The target is a Cyanovirin-N domain-containing protein from Ceratopteris richardii.

Target sequence: MTQVTTRNVIAAAAFLFLMAVSNADADCNFAETCKDIQLEGPGLVAVCKTKDGYDALAFIDLDLEIGNKDGQLVYPGTGFSLSCSRIELIDGHVLSAYCTKNFRFESSTSTIDLNNCFQNYNGKLLPCSGSVENAAE

Starting nanobody, numbered sequentially along its chain: QVQLVESGGGLVQAGGSLRLSCAASGSIGGIEFFGWYRQAPGKERELVAAILHYPDRTYYADSVKGRFTISRDNAKNTVYLQMNSLKPEDTAVYYCAADKSGSSDDYWGQGTQVTVSS

All structures and binding effects described here are computed predictions, not experimental findings.

Trial 1 makes F33W in CDR1. All told, the variant is predicted to bind the target more weakly. Binder Phe33 rests against target Leu57 and Phe59, whereas tryptophan keeps only Leu57. Hydrogen bonds from binder Tyr59 to target Glu40 and from the binder Asp105 backbone to target Lys124 also disappear. The larger ring seems to fit poorly in this arrangement, and the starting sequence remains the working design.

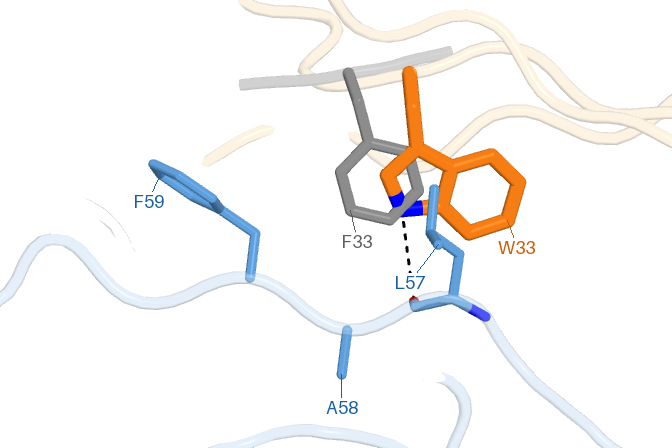
F33W beside target Leu57, Ala58 and Phe59, with the old side chain gray, the new one orange and target residues blue. Only one of the repeated predictions is pictured each time, with dashes for its possible hydrogen bonds; the text counts only contacts that most of the models share.

Trial 2 combines CDR2 and CDR3 mutations in Y54R/D99K. The predicted outcome is a greatly destabilized complex. Binder Tyr54 only grazes target Pro42, but binder Asp99 forms a salt bridge with target Lys124. Lysine at 99 would bring like charges together, a plausible cost, although the variant cannot be placed reliably on the target and neither mutation is tested alone.

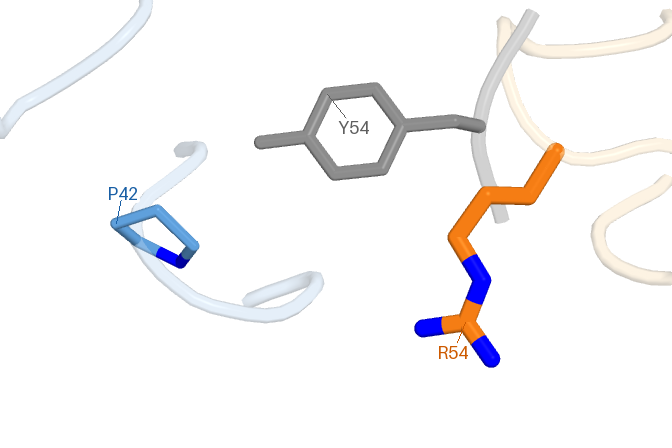
Y54R near target Pro42, with the variant laid onto the earlier pose.

Trial 3 tests Y59L in CDR2. Against the target, it makes for a far worse predicted binder. Binder Tyr59 hydrogen-bonds to target Glu40 and packs against both Glu40 and Val45. Leucine is hydrophobic but has neither the hydroxyl nor the flat ring, and no dependable binding pose emerges. One or both features evidently matter here.

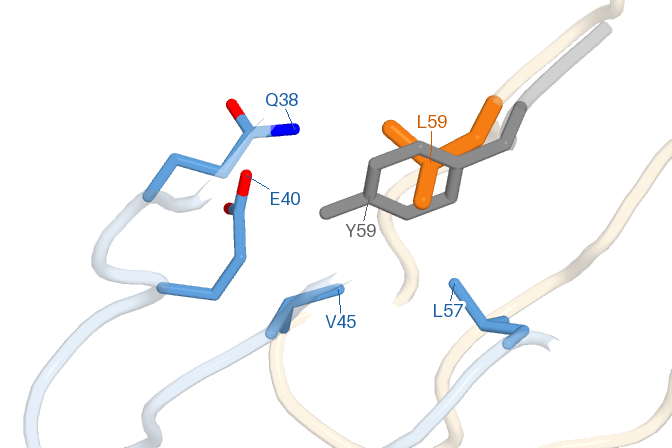
Y59L with target Gln38, Glu40, Val45 and Leu57.

Trial 4 is L52K/G102N/D106E. Introduced into the working design, it produces a loss in predicted binding. Originally, CDR2 Leu52 lies against target Glu40, CDR3 Gly102 skims target Phe59, Leu125 and Leu126, and CDR3 Asp106 pairs with target Lys124. Lysine might complement Glu40, and glutamate preserves a negative charge, yet the set fares worse. The new geometry is too uncertain to show why.

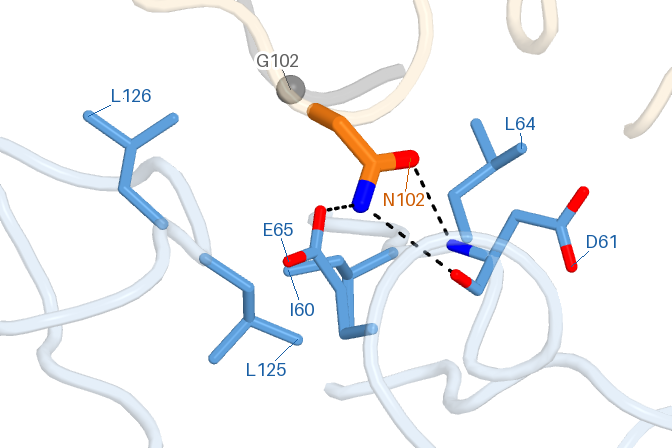
G102N among target Ile60, Asp61, Leu64, Glu65, Leu125 and Leu126.

Trial 5 introduces Y59L/S101L/S103D, with which the modelled association seems to deteriorate sharply. In CDR3, Ser101 touches target Phe59 and hydrogen-bonds to the target Asp61 backbone, while Ser103 makes only glancing contact. A leucine side chain cannot supply that bond. The variant has no reliable pose, and since Y59L is very damaging alone, the effect of replacing the serines is unknown.

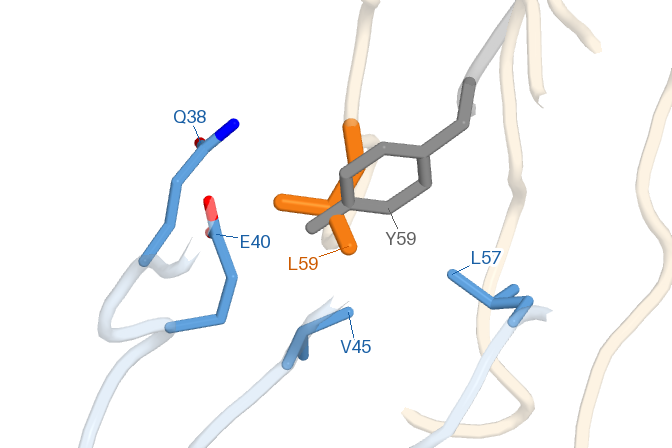
Y59L, from the triple mutant, near target Gln38, Glu40, Val45 and Leu57.

Trial 6 makes Y59M/S104T/D106V. All told, this variant is expected to bind much more weakly. Methionine removes the ring and hydroxyl of binder Tyr59, threonine adds a methyl group where CDR3 Ser104 meets target Tyr121, and valine removes a charge paired with target Lys124. The new contacts are unresolved, but losing two polar interactions is a reasonable explanation.

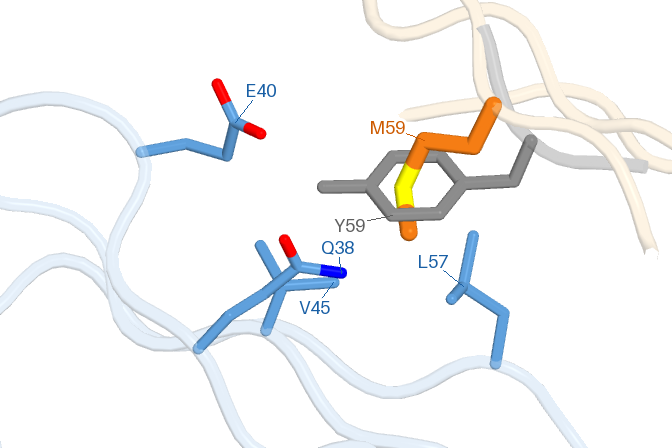
Y59M beside target Gln38, Glu40, Val45 and Leu57.

Trial 7 tests L52I/D99E/G102L. The computed outcome is a much less stable complex. Isoleucine moves the side-chain branch at a position facing target Glu40, glutamate lengthens a partner of target Lys124, and leucine replaces a flexible CDR3 glycine. Even conservative changes alter shape and reach, but without a trustworthy pose none of the three can be singled out.

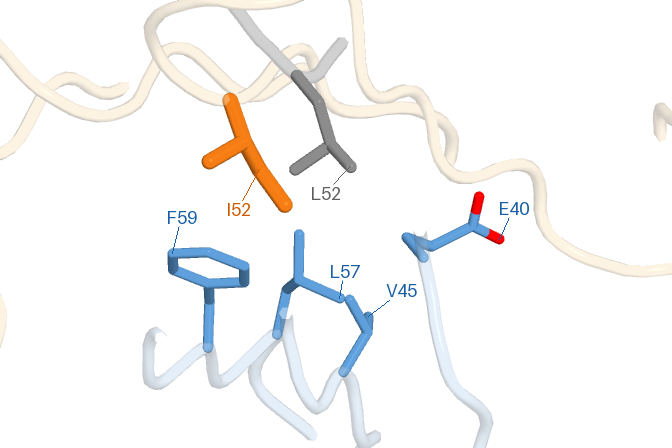
L52I with target Glu40, Val45, Leu57 and Phe59.

Trial 8 is L52Y/Y54K/G102A. Against the target, it makes for a far poorer predicted binder. Of the binder residues replaced, only Leu52 has substantial contact, with target Glu40; Tyr54 and Gly102 are peripheral. A bulky ring at 52 could crowd the interface, or alanine could restrict CDR3, though the uncertain placement leaves both ideas open.

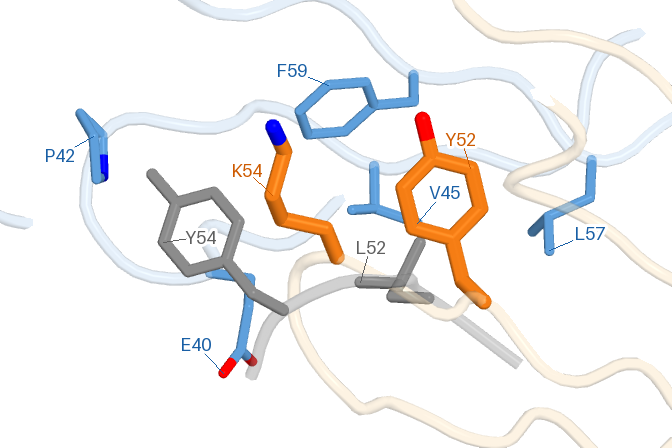
L52Y and Y54K near target Glu40, Pro42, Val45, Leu57 and Phe59.

Trial 9 makes A50M/Y59I/G102S. Introduced into the working design, it produces a large loss in computed binding. CDR2 Ala50 just reaches target Leu57, so methionine may lack room, and serine adds a side chain at the marginal position 102. No pose is convincing. Isoleucine, like leucine and methionine, cannot reproduce the hydrogen bond of binder Tyr59, which may contribute.

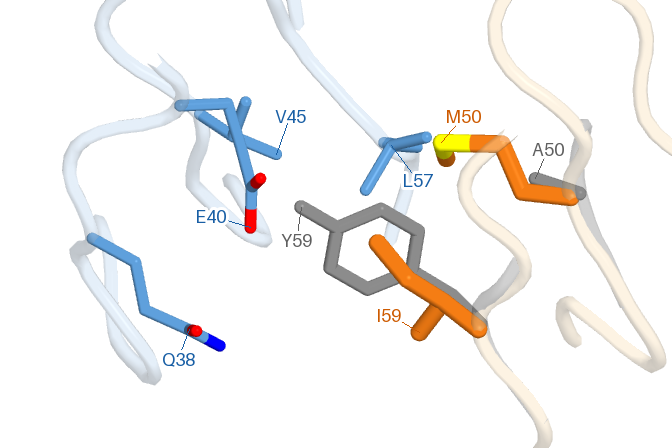
Y59I and A50M laid onto the earlier pose, beside target Gln38, Glu40, Val45 and Leu57.

Trial 10 tests F33D/S103N. With this pair, the predicted association seems to deteriorate severely. Binder Ser103 only brushes target Lys124 and Leu126, whereas binder Phe33 covers target Leu57 and Phe59. Burying a small, charged aspartate against those hydrophobic residues should be costly. That makes F33D the likelier cause, although it is not isolated and the variant's position is unclear.

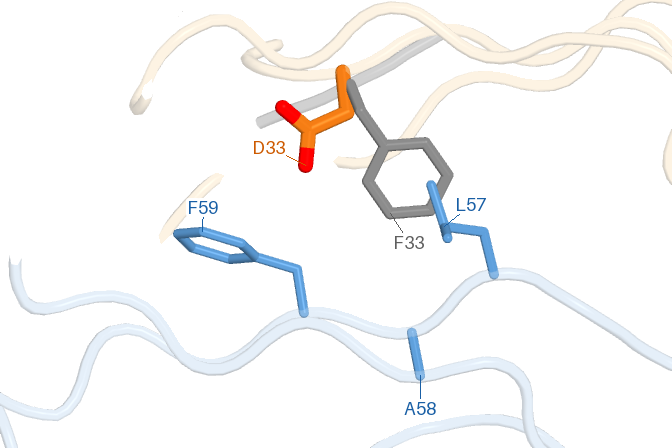
F33D laid onto the earlier pose, near target Leu57, Ala58 and Phe59.

Trial 11 introduces L52N/S103D/D106Q. All told, the variant is predicted to bind far more weakly. Asparagine makes binder position 52 polar, and neutral glutamine cannot keep the salt bridge from 106 to target Lys124. The new acid at 103 apparently fails to make up for these changes, though no reliable structure confirms this. The working design is still the starting sequence.

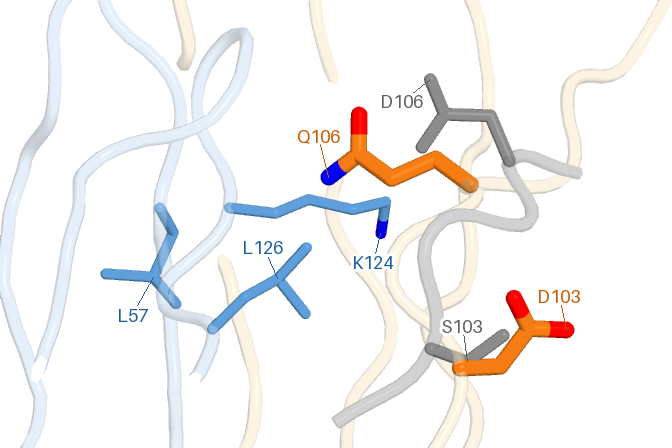
D106Q and S103D laid onto the earlier pose, with target Leu57, Lys124 and Leu126.

Trial 12 makes R57Y/S104V. The predicted outcome is a more stable complex, and the variant becomes the working design. In CDR2, Arg57 forms a salt bridge with target Glu40. Tyrosine gives that up but still lies against Glu40, reaches target Val45 and hydrogen-bonds to target Gln38. Binder Val104, like serine, contacts target Tyr121.

Elsewhere, binder Leu47, Pro55 and Tyr59 gain contacts with target Ala56, Phe59 and Val47, respectively. Binder Glu32 and Phe33 leave target Phe59, and framework Tyr37 loses its bond to the target Leu57 backbone. Broader packing across the target's strands may outweigh these losses, but neither mutation can take sole credit.

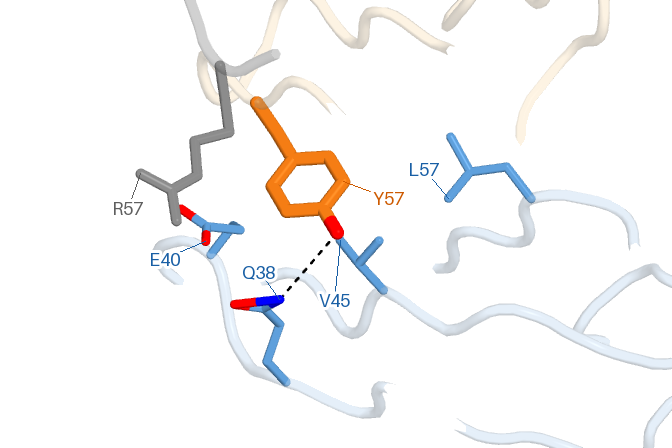
R57Y beside target Gln38, Glu40, Val45 and Leu57.

Trial 13 tests Y57F. Against the target, it makes for a better predicted binder and is carried forward. Removing the hydroxyl ends the hydrogen bond to target Gln38, but the ring now packs against Gln38 as well as Glu40 and Val45. Binder Glu32 regains target Phe59 and binder Tyr37 recovers its backbone bond, while binder Leu47 leaves target Ala56. This single change suggests that the site rewards ring packing more than a polar bond.

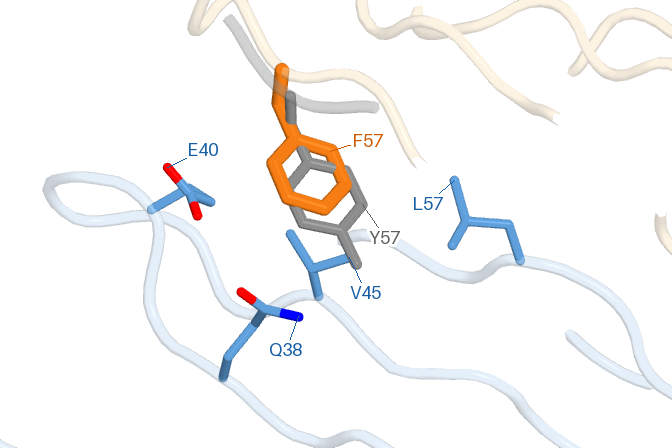
Y57F with target Gln38, Glu40, Val45 and Leu57.

Trial 14 is F33W/Y54S/V104E. Introduced into the working design, it produces a gain in predicted binding, and all three mutations are kept. The binder shifts on the target. Its Trp33 trades target Phe59 for Ala56, retains Leu57 and hydrogen-bonds to the Leu57 backbone, which a phenyl ring cannot do. Binder Ser54, like tyrosine, hardly meets target Phe59. Binder position 104 exchanges packing against target Tyr121 for a bond from its own backbone to target Asn122.

Binder Tyr37 moves its hydrogen bond to the target Asp55 backbone and leaves Ala56. Binder Tyr59 reaches target Asp36, binder Asp106 bonds to target Tyr54, and binder Glu32 loses target Phe59. Because F33W alone is unfavorable in trial 1, its value may depend on the surrounding sequence and pose, or its companions may supply the gain.

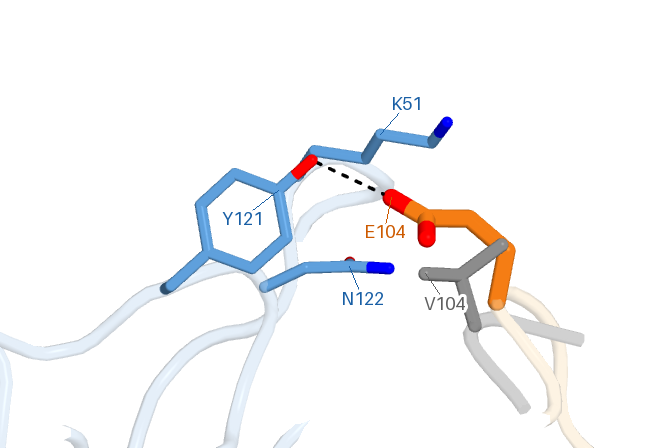
V104E near target Lys51, Tyr121 and Asn122, with the old binder laid onto the new pose.

Trial 15 makes L52V/F57A/E104D. With these mutations, the modelled association seems to deteriorate greatly, and the working design stands. All three binder side chains shrink, and the pose shifts. Leu52, by now against target Leu57 and Phe59, keeps only Phe59 as valine. Ala57 retains target Glu40 but loses Gln38 and Val45, and Asp104 drops the bond to target Asn122, merely grazing Lys124. In the framework, Leu47 gains target Leu57 while Tyr37 loses target Tyr54. Reduced CDR2 packing is a plausible cause, though the effects are not separated.

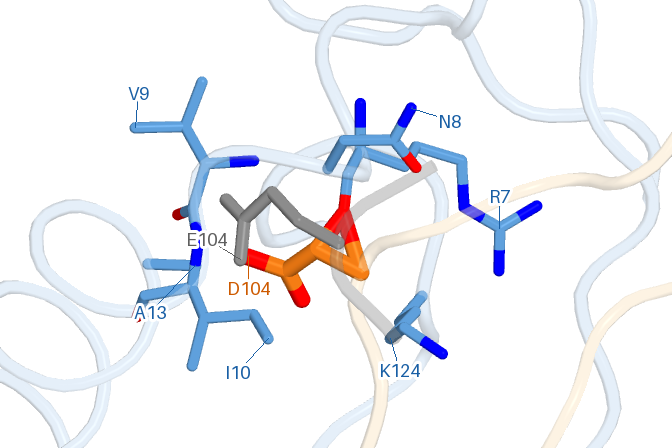
E104D near target Arg7, Asn8, Val9, Ile10, Ala13 and Lys124, with the old binder laid onto the new pose.

The best design is that of trial 14, carrying F33W/Y54S/R57F/S104E relative to the start. It is predicted to bind far better than the starting nanobody, with a confidently modelled interface.

Final sequence: QVQLVESGGGLVQAGGSLRLSCAASGSIGGIEWFGWYRQAPGKERELVAAILHSPDFTYYADSVKGRFTISRDNAKNTVYLQMNSLKPEDTAVYYCAADKSGSEDDYWGQGTQVTVSS

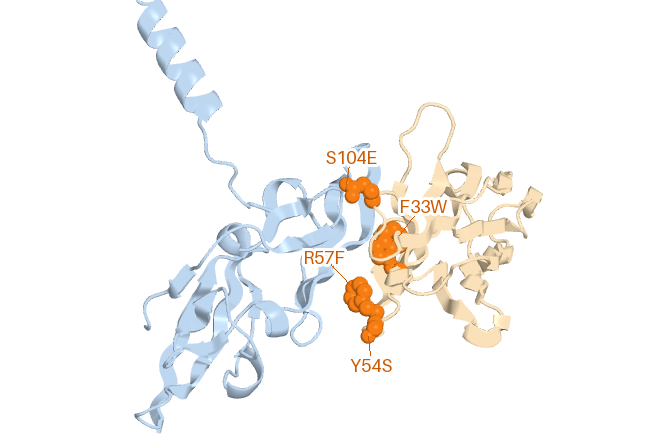
The final complex, with the target pale blue, the binder pale orange and the side chains that differ from the start as orange spheres.

The predictions favor a binder that lays aromatic and hydrophobic side chains across this target's strands. Binder position 57 does best as phenylalanine, covering target Gln38, Glu40 and Val45. Position 59 favors tyrosine, which in the final pose bonds to target Asp36 and rests on Val47. An aromatic residue at binder position 33, together with Ala50, Leu52 and Pro55, covers the target patch of Ala56, Leu57 and Phe59. The framework contributes too, with Tyr37 and Trp108 against target Tyr54 and Leu47 against target Val47.

In CDR3, the predictions favor polar contacts: Asp99 with target Lys124, Asp106 with target Tyr54, and the backbone of residue 104 with target Asn122. They argue against aliphatic replacements for binder Tyr59, most directly leucine. On the weaker evidence of combined mutations, they also discourage placing a charge at 33, truncating 57, or replacing binder Leu52, Asp99, Gly102 or Asp106.